# Edits to a Helical Minibinder Against a Phasin Family Protein

The target was a phasin family protein from Marinobacter, and the binder was a 92-residue minibinder.

Target sequence: MDNDLIDSVHEKSRELVERATRFNETLFEQFTKATELQVLTFRRYADAAVEQARKVGDVKSLDDLKELSEEQARDFKAMSDQFCADWEAWQEYFFKAREQMHHLFDEEH

Starting design: GDFFEDFIDDFFEFFIRSNFYFQAALLHGYRIGMIILQIKALGRLLGRIIRRLPDPDPDPDDEEEEKEIKKLKKILAKELKEVKKALKKLAQ

Here is the predicted structure of the unmutated complex.
Amino acid sequence: MDNDLIDSVHEKSRELVERATRFNETLFEQFTKATELQVLTFRRYADAAVEQARKVGDVKSLDDLKELSEEQARDFKAMSDQFCADWEAWQEYFFKAREQMHHLFDEEH
Amino acid sequence: GDFFEDFIDDFFEFFIRSNFYFQAALLHGYRIGMIILQIKALGRLLGRIIRRLPDPDPDPDDEEEEKEIKKLKKILAKELKEVKKALKKLAQ
Repeated sequence: MDNDLIDSVHEKSRELVERATRFNETLFEQFTKATELQVLTFRRYADAAVEQARKVGDVKSLDDLKELSEEQARDFKAMSDQFCADWEAWQEYFFKAREQMHHLFDEEH
Repeated sequence: GDFFEDFIDDFFEFFIRSNFYFQAALLHGYRIGMIILQIKALGRLLGRIIRRLPDPDPDPDDEEEEKEIKKLKKILAKELKEVKKALKKLAQ
């Protein structure tokens, strides 16, 4: 009777379950963080849109419209630059998360 | 490599790409919204200007001025029509 073999199989099975659990927790954490960023970005753009709608309501002349148009062009450029910077930071974050998940399975080796 | 390593890589590639397109769509949607707001404001201002222009006056002393006022009203009416067409096209 190979009780040592049976014990070894049970120990490996427990280790696989623990690693699968941590893998799933890490995956869910990354999904949750990405969802939070999407919500925050949507809120940012929604708040900007409400403010712009308020400013459009105050437009009384062609000079006012010209000034608002120039402000909106500057703001959009800044928002585009921020989008690019945020995406670069996100790529670093996802790269680190991917490495953590690879490390969870590399410990067997 | 390993099946799990390939799955991890594929998942993160899909996840990263999907999030990028979603964020870009939000930014582009904001841009379109700003353009629509600008066009609506322009249309409102042009409508006000056209309604405030004086009606034609047949007084001979001002015949040349009345021609210029009529011409300006036609130009502004054309611009308002183009603004309304742009708004209709963007709303589709």

All structures and binding effects described here were computed, and none was measured.

## 1. Round 1: Y30F

The first edit, Y30F, replaced a tyrosine midway along the binder's first helix with phenylalanine. Following Y30F, binding to the target was predicted to be reduced relative to the starting design, which therefore remained the incumbent. In that design, Y30 lay against the target's A48, A49 and M79. The edit removed only the hydroxyl group and kept the aromatic ring. The variant's modelled pose was too uncertain to show what F30 touched, so the contacts could not explain the loss.

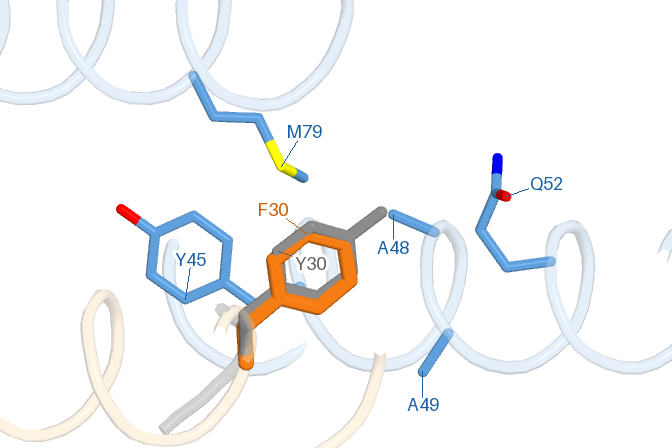
Close-up of Y30F, with the old side chain in gray, the new one in orange and target residues Y45, A48, A49, Q52 and M79 in blue. The close-ups each come from a single predicted structure, whose polar contacts are dashed; some don't hold up in repeat predictions, and the text doesn't count them.

## 2. Round 2: F12Y

F12Y made the opposite kind of change nearer the start of helix 1, adding a hydroxyl to a phenylalanine. What happened to predicted binding with F12Y was that it went up, and the edit was carried forward. F12 had rested on the target's F94, A97, R98 and M101. Y12 kept the last three, gave up F94, and gained both contact and a hydrogen bond with Q30. The likely reason is that the added polar group suited a site where a glutamine sits beside greasy residues. Nearby, the binder's N19 now reached the target's W90 and F94, while F7 lost F23 and F15 lost Q30 and A34.

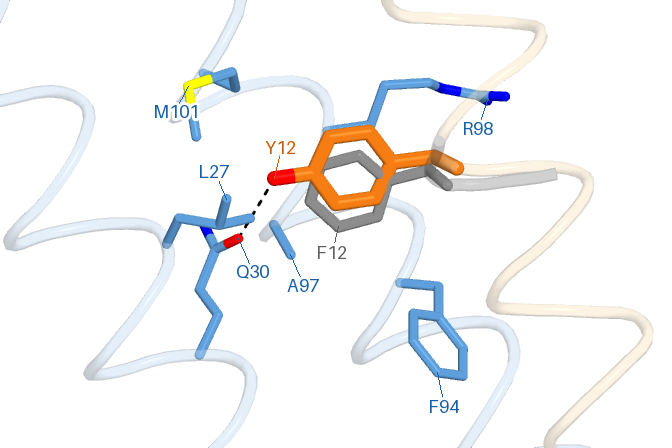
Close-up of F12Y, with target residues L27, Q30, F94, A97, R98 and M101.

## 3. Round 3: Y30F

Y30F was tried again, now beside Y12. Y30F seemed to diminish predicted affinity, and the incumbent kept its tyrosine. In this model, Y30 touched the target's Y45, A48, A49, D75 and M79 and formed a hydrogen bond with D75. F30 retained all of these contacts except those with D75. The loss is consistent with phenylalanine being unable to replace the hydroxyl's hydrogen bond, although binder residue L27 also lost its contact with the target's S80.

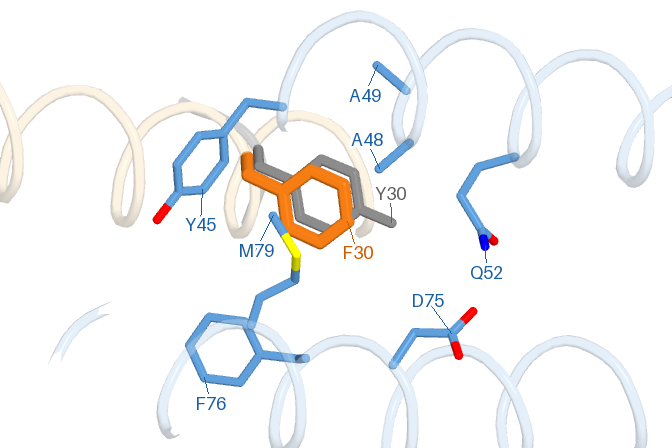
Close-up of Y30F, with target residues Y45, A48, A49, Q52, D75, F76 and M79.

## 4. Round 4: A41V and E79K

Two edits came together: A41V, in the later part of helix 1, and E79K, on helix 2. In terms of binding the target, the pair presumably made the binder superior to the incumbent, by prediction, and both were kept. A41 had only brushed the target's V56, V59 and L65, whereas V41 made firm contact with all three. E79 had grazed K66 and S69, and K79 grazed S69 alone. A larger hydrophobic side chain plausibly suited the greasy patch around position 41, but neither edit was tested separately. Elsewhere on the binder, M34 gained Q52 and Q38 gained L65, while L45 lost L62.

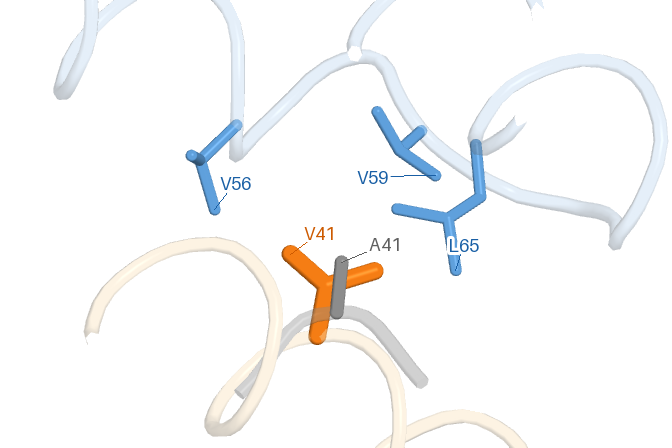
Close-up of A41V, with target residues V56, V59 and L65.

## 5. Round 5: N19L, L72F and K73M

This round combined N19L on helix 1 with L72F and K73M on helix 2. With the three introduced, the predicted verdict for binding was improvement, and all became part of the incumbent. N19 had touched the target's W90 and F94; L19 held both and added W87. At position 72, contact moved from L62 to L65 as leucine became phenylalanine. Neither K73 nor M73 had a steady target contact. Leucine's hydrophobic side chain would be expected to suit the aromatic surroundings of position 19 better than polar asparagine, but the gain cannot be assigned to any one edit. The new model also paired the binder's E68 with the target's K66 in a salt bridge.

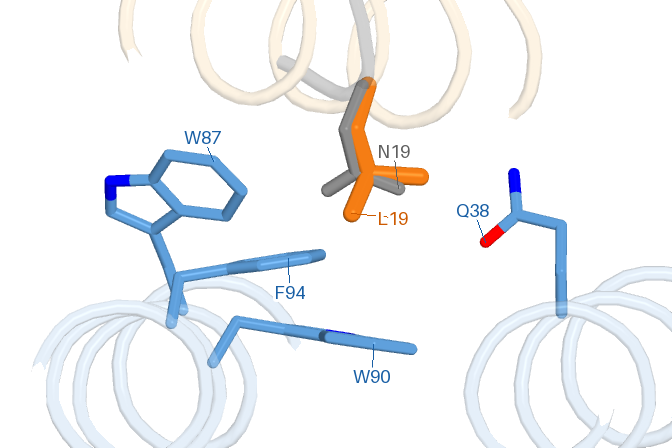
Close-up of N19L, with target residues Q38, W87, W90 and F94.

## 6. Round 6: Y30F

Y30F returned on the updated incumbent. Following Y30F, binding to the target was again predicted to be reduced, and Y30 stayed. Phenylalanine kept the contacts with the target's A48, A49 and M79 and even added Y45. The loss therefore did not come from missing contact at position 30 itself. It may reflect the missing polar group, though this model showed no hydrogen bond from Y30. Nearby, M34 lost the target's A49 and Q52, and L37 lost A53, while Q38, L45 and K79 each gained a contact.

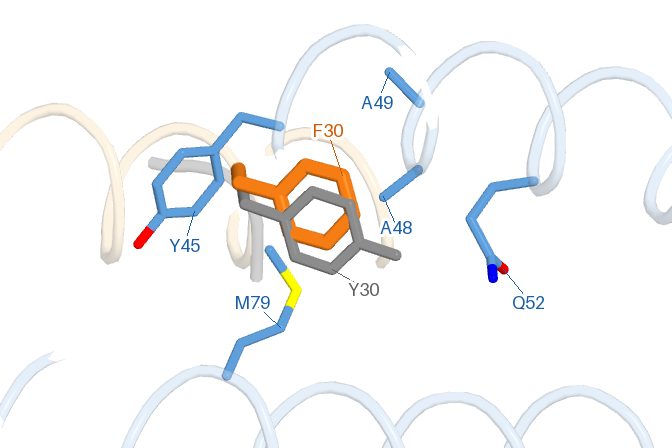
Close-up of Y30F, with target residues Y45, A48, A49, Q52 and M79.

## 7. Round 7: L45V

L45V shortened a hydrophobic side chain near the end of helix 1. What happened to predicted binding with L45V was that it went down, so the incumbent kept leucine. Both L45 and V45 rested on the target's S61, so the direct contacts differed little. The smaller side chain may have filled the site less well. The only other listed change was that L37, further back on the helix, lost its contact with A53.

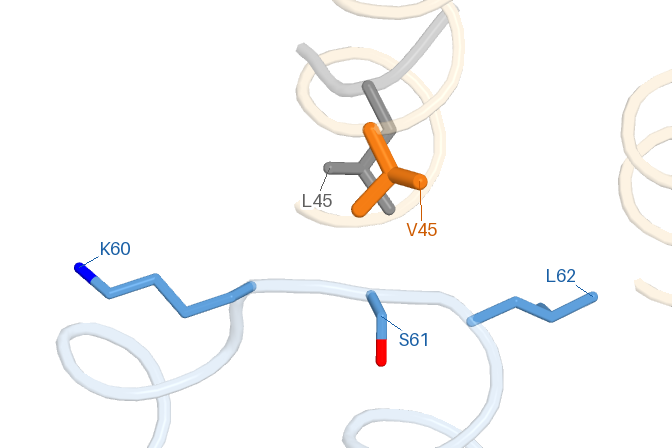
Close-up of L45V, with target residues K60, S61 and L62.

## 8. Round 8: E5D, Y30F and P54R

Three edits were combined: E5D near the start of helix 1, Y30F at its middle, and P54R in the loop between the helices. Together they seemed to diminish predicted affinity, and none was adopted. E5 touched the target's H102 but sat near D106, which carries the same charge. D5 gained a hydrogen bond to H102 and kept that unfavorable neighbor. Neither P54 nor R54 had a steady target contact. F30 added Y45 to the contacts made by Y30. Since Y30F alone had lowered predicted binding in this same incumbent, it could account for the result, leaving the effects of E5D and P54R unresolved.

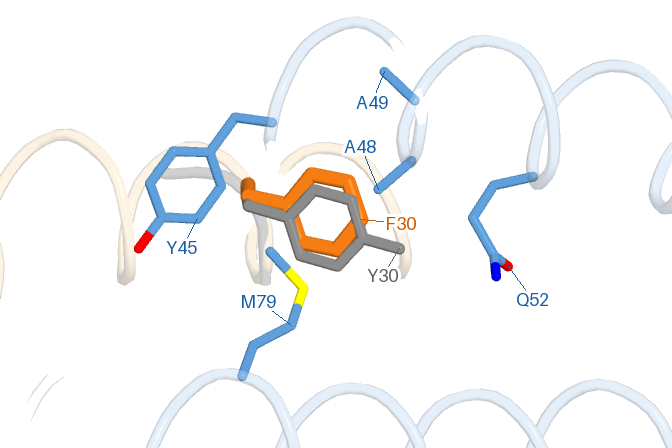
Close-up of Y30F, with target residues Y45, A48, A49, Q52 and M79.

## 9. Round 9: Y30F and E68D

Here Y30F was paired with E68D, at the start of helix 2. In terms of binding the target, the pair presumably made the binder inferior to the incumbent, by prediction, and neither edit was kept. F30 touched the target's Y45 and Q52 as well as the three residues that Y30 had contacted. E68 had rested on L62 and formed a salt bridge with K66; D68 only skimmed L62 and lost the salt bridge. Aspartate has the same charge but a shorter reach, which may explain the lost pairing. Its share of the decline could not be separated from that of Y30F.

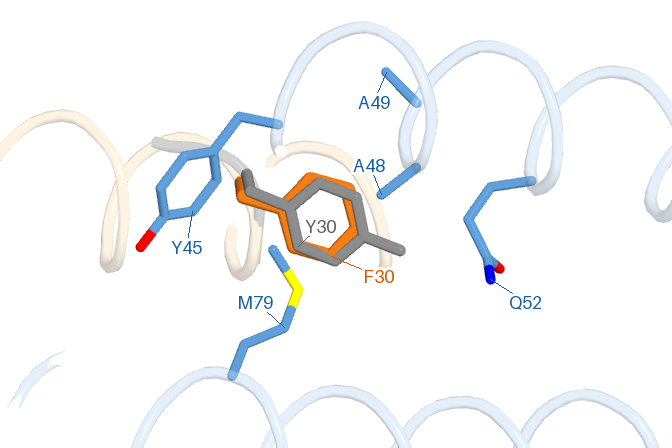
Close-up of Y30F, with target residues Y45, A48, A49, Q52 and M79.

## 10. Round 10: E5F, Y12M and Y30L

E5F, Y12M and Y30L changed three helix 1 positions at once. With all three introduced, the predicted verdict for binding was impairment, and the incumbent was unchanged. F5 touched the target's F23, H102 and F105 and removed the like charge near D106. M12 lost the hydrogen bond to Q30 and its contacts with A97, R98 and M101, though it gained L27 and F31. L30 exchanged A48 for Y45. Loss of polar groups at positions 12 and 30 may have outweighed the added hydrophobic contact at position 5, but no edit was isolated.

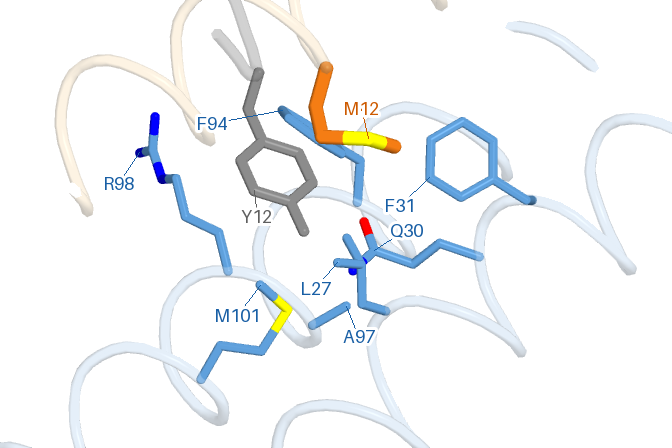
Close-up of Y12M, with target residues L27, Q30, F31, F94, A97, R98 and M101.

## 11. Round 11: F22V

F22V replaced a phenylalanine on helix 1 with the smaller valine. Following F22V, binding to the target was predicted to be essentially unaltered, and the incumbent was retained. F22 had contacted only the target's Q38, and V22 scarcely reached it. The near-neutral result suggests that this single contact contributed little. L37 also lost A53, without a clear predicted cost.

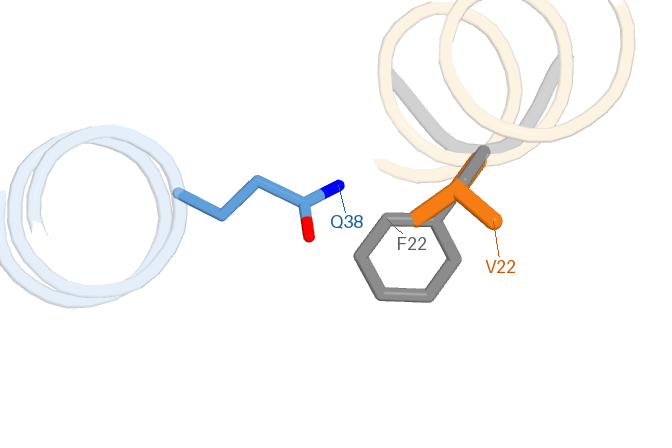
Close-up of F22V, with target residue Q38.

## 12. Round 12: L19M and L45E

This round paired L19M with L45E, both on helix 1. What happened to predicted binding with the two edits was that it went down by a large margin, and both were discarded. M19 kept the target's W90 and F94 but exchanged W87 for Q38. E45 lost the firm contact with S61 and merely skirted V59, K60 and S61. A charged side chain probably suited this partly hydrophobic site poorly, despite the nearby lysine. Helix 2 also lost contacts, through E68, I69 and F72. The two edits were not tested apart, so the size of the drop belongs to the pair.

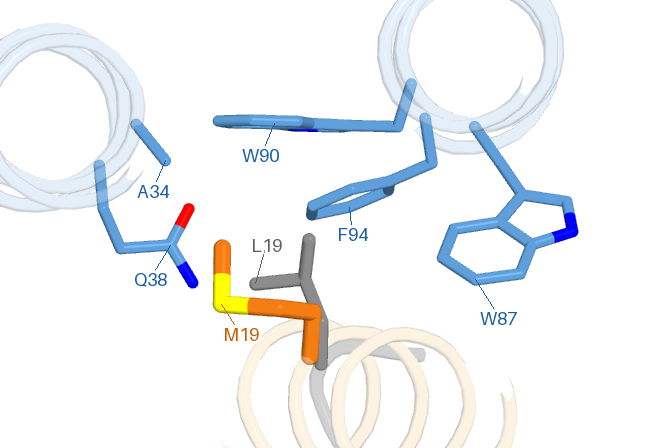
Close-up of L19M, with target residues A34, Q38, W87, W90 and F94.

## 13. Round 13: R48E

R48E reversed the charge of a residue near the end of helix 1. R48E seemed to diminish predicted affinity, and arginine stayed in the incumbent. R48 had only grazed the target's K60, and E48 made no steady contact. Charge alone might have favored glutamate beside a lysine, so the local contacts did not explain the result. Other changes were mixed: R44, L45 and K71 gained contacts, while E68 lost its salt bridge with K66, I69 lost L62 and F72 lost L65.

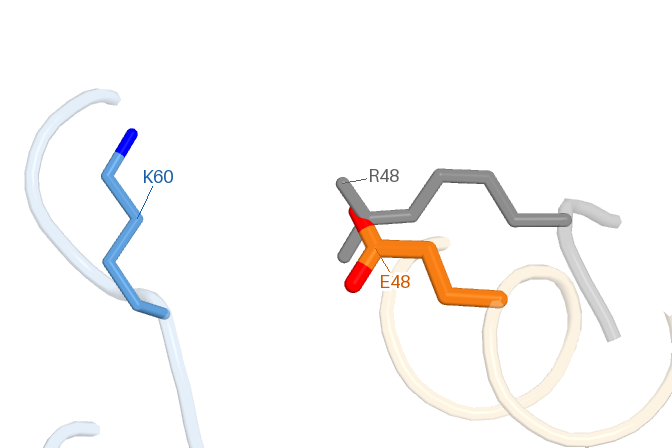
Close-up of R48E, with target residue K60.

## 14. Round 14: Y30N

Y30N put a small polar side chain where the aromatic ring had been. In terms of binding the target, Y30N presumably made the binder far inferior to the incumbent, by prediction, and Y30 was kept. Tyrosine had covered the target's A48, A49 and M79. Asparagine lacks the ring and much of the bulk needed to cover such a surface, which may explain the large drop. The variant's pose was uncertain, however, so its actual contacts could not be compared.

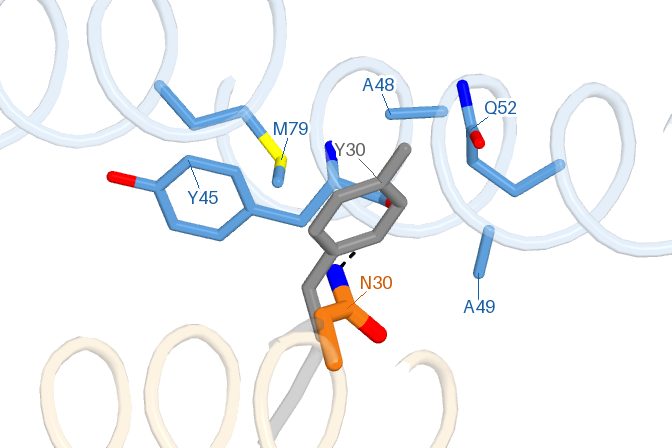
Close-up of Y30N, with target residues Y45, A48, A49, Q52 and M79.

## 15. Round 15: L42A

L42A trimmed a leucine near the end of helix 1 to alanine. With L42A introduced, the predicted verdict for binding was improvement, and the edit was carried forward. L42 had rested on the target's L65, which A42 hardly reached. Meanwhile, the binder's L45 gained contact with L65. The smaller residue may have made room for this exchange. The salt bridge between E68 and the target's K66 disappeared, so the predicted gain did not depend on it.

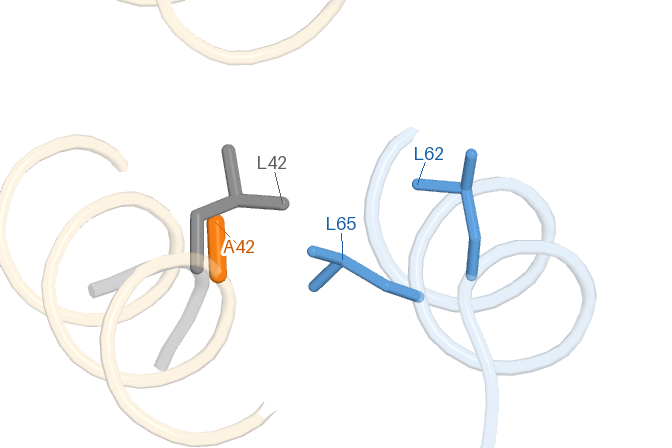
Close-up of L42A, with target residues L62 and L65.

## 16. Round 16: E5D, L26F and L45T

The last round combined E5D, L26F and L45T, all on helix 1. Following these edits, binding to the target was predicted to be greatly reduced, and the incumbent stood. Before the change, E5 touched the target's H102 near the like-charged D106, L26 touched Y45, and L45 touched S61 and L65. Threonine is smaller and more polar than leucine, so it may have suited position 45 less well. The variant had no reliable modelled pose, and the three effects could not be separated.

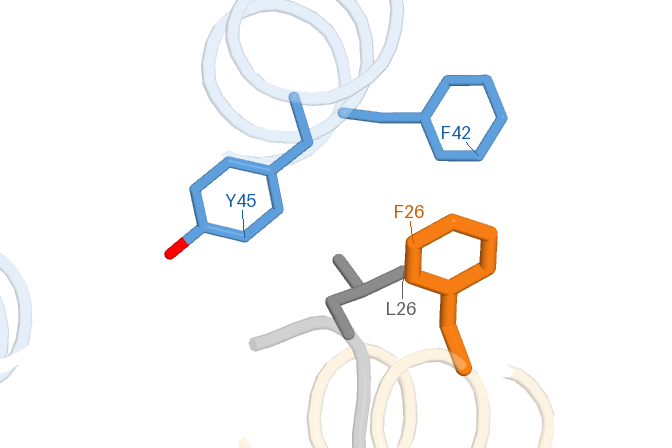
Close-up of L26F, with the variant laid onto the earlier design's pose and target residues F42 and Y45.

## The Best Design

The best design was the incumbent from round 15. It carried F12Y, N19L, A41V, L42A, L72F, K73M and E79K, and its binding was predicted to be far better than that of the starting design.

Final design: GDFFEDFIDDFYEFFIRSLFYFQAALLHGYRIGMIILQIKVAGRLLGRIIRRLPDPDPDPDDEEEEKEIKKFMKILAKKLKEVKKALKKLAQ

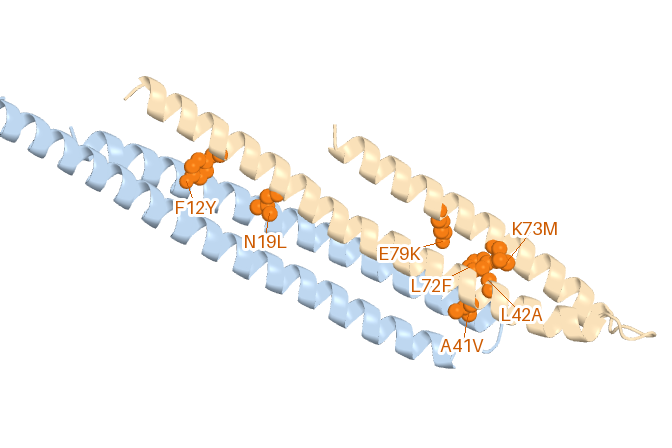
The whole final complex, with the target in pale blue, the binder in pale orange and the side chains that differ from the start as orange spheres.

## What This Target Wants From a Binder

The predictions favor a long first helix with a mostly hydrophobic face and a few well-placed polar groups. Binder residues F15, I16, L19, F20 and L27 cover the target's aromatic stretch, which includes F83, W87, W90 and F94. Leucine at position 19 arrived in an improving set, and methionine there appeared only in a losing pair, so its individual value remains likely rather than established.

Tyrosine is the clearest preference at position 30. Phenylalanine was predicted to be worse each time it was tried alone, despite similar or broader contacts, and asparagine was much worse. Leucine failed only as part of a set. At position 12, tyrosine was favored over phenylalanine in a direct comparison, consistent with a useful hydrogen bond to the target's Q30.

Near the end of helix 1, the predictions favor leucine at position 45: valine alone was worse, while glutamate and threonine appeared in sets that did much worse. Alanine was preferred at position 42, showing that more bulk is not always better. Valine at position 41 fits the patch formed by the target's V56, V59 and L65, although its benefit was not separated from that of E79K. Arginine was favored over glutamate at position 48 for reasons the contacts leave unclear, whereas position 22 tolerated a smaller hydrophobic residue.

At the other end of the helix, D9 pairs with the target's R98, a sensible match of charges that was never tested by an edit. E5 remains an open question because it lies near the like-charged D106, yet its replacements were tried only in losing combinations. Overall, the predictions advise against removing the hydroxyl at position 30, placing charge at position 45, or assuming that extra contacts guarantee stronger binding.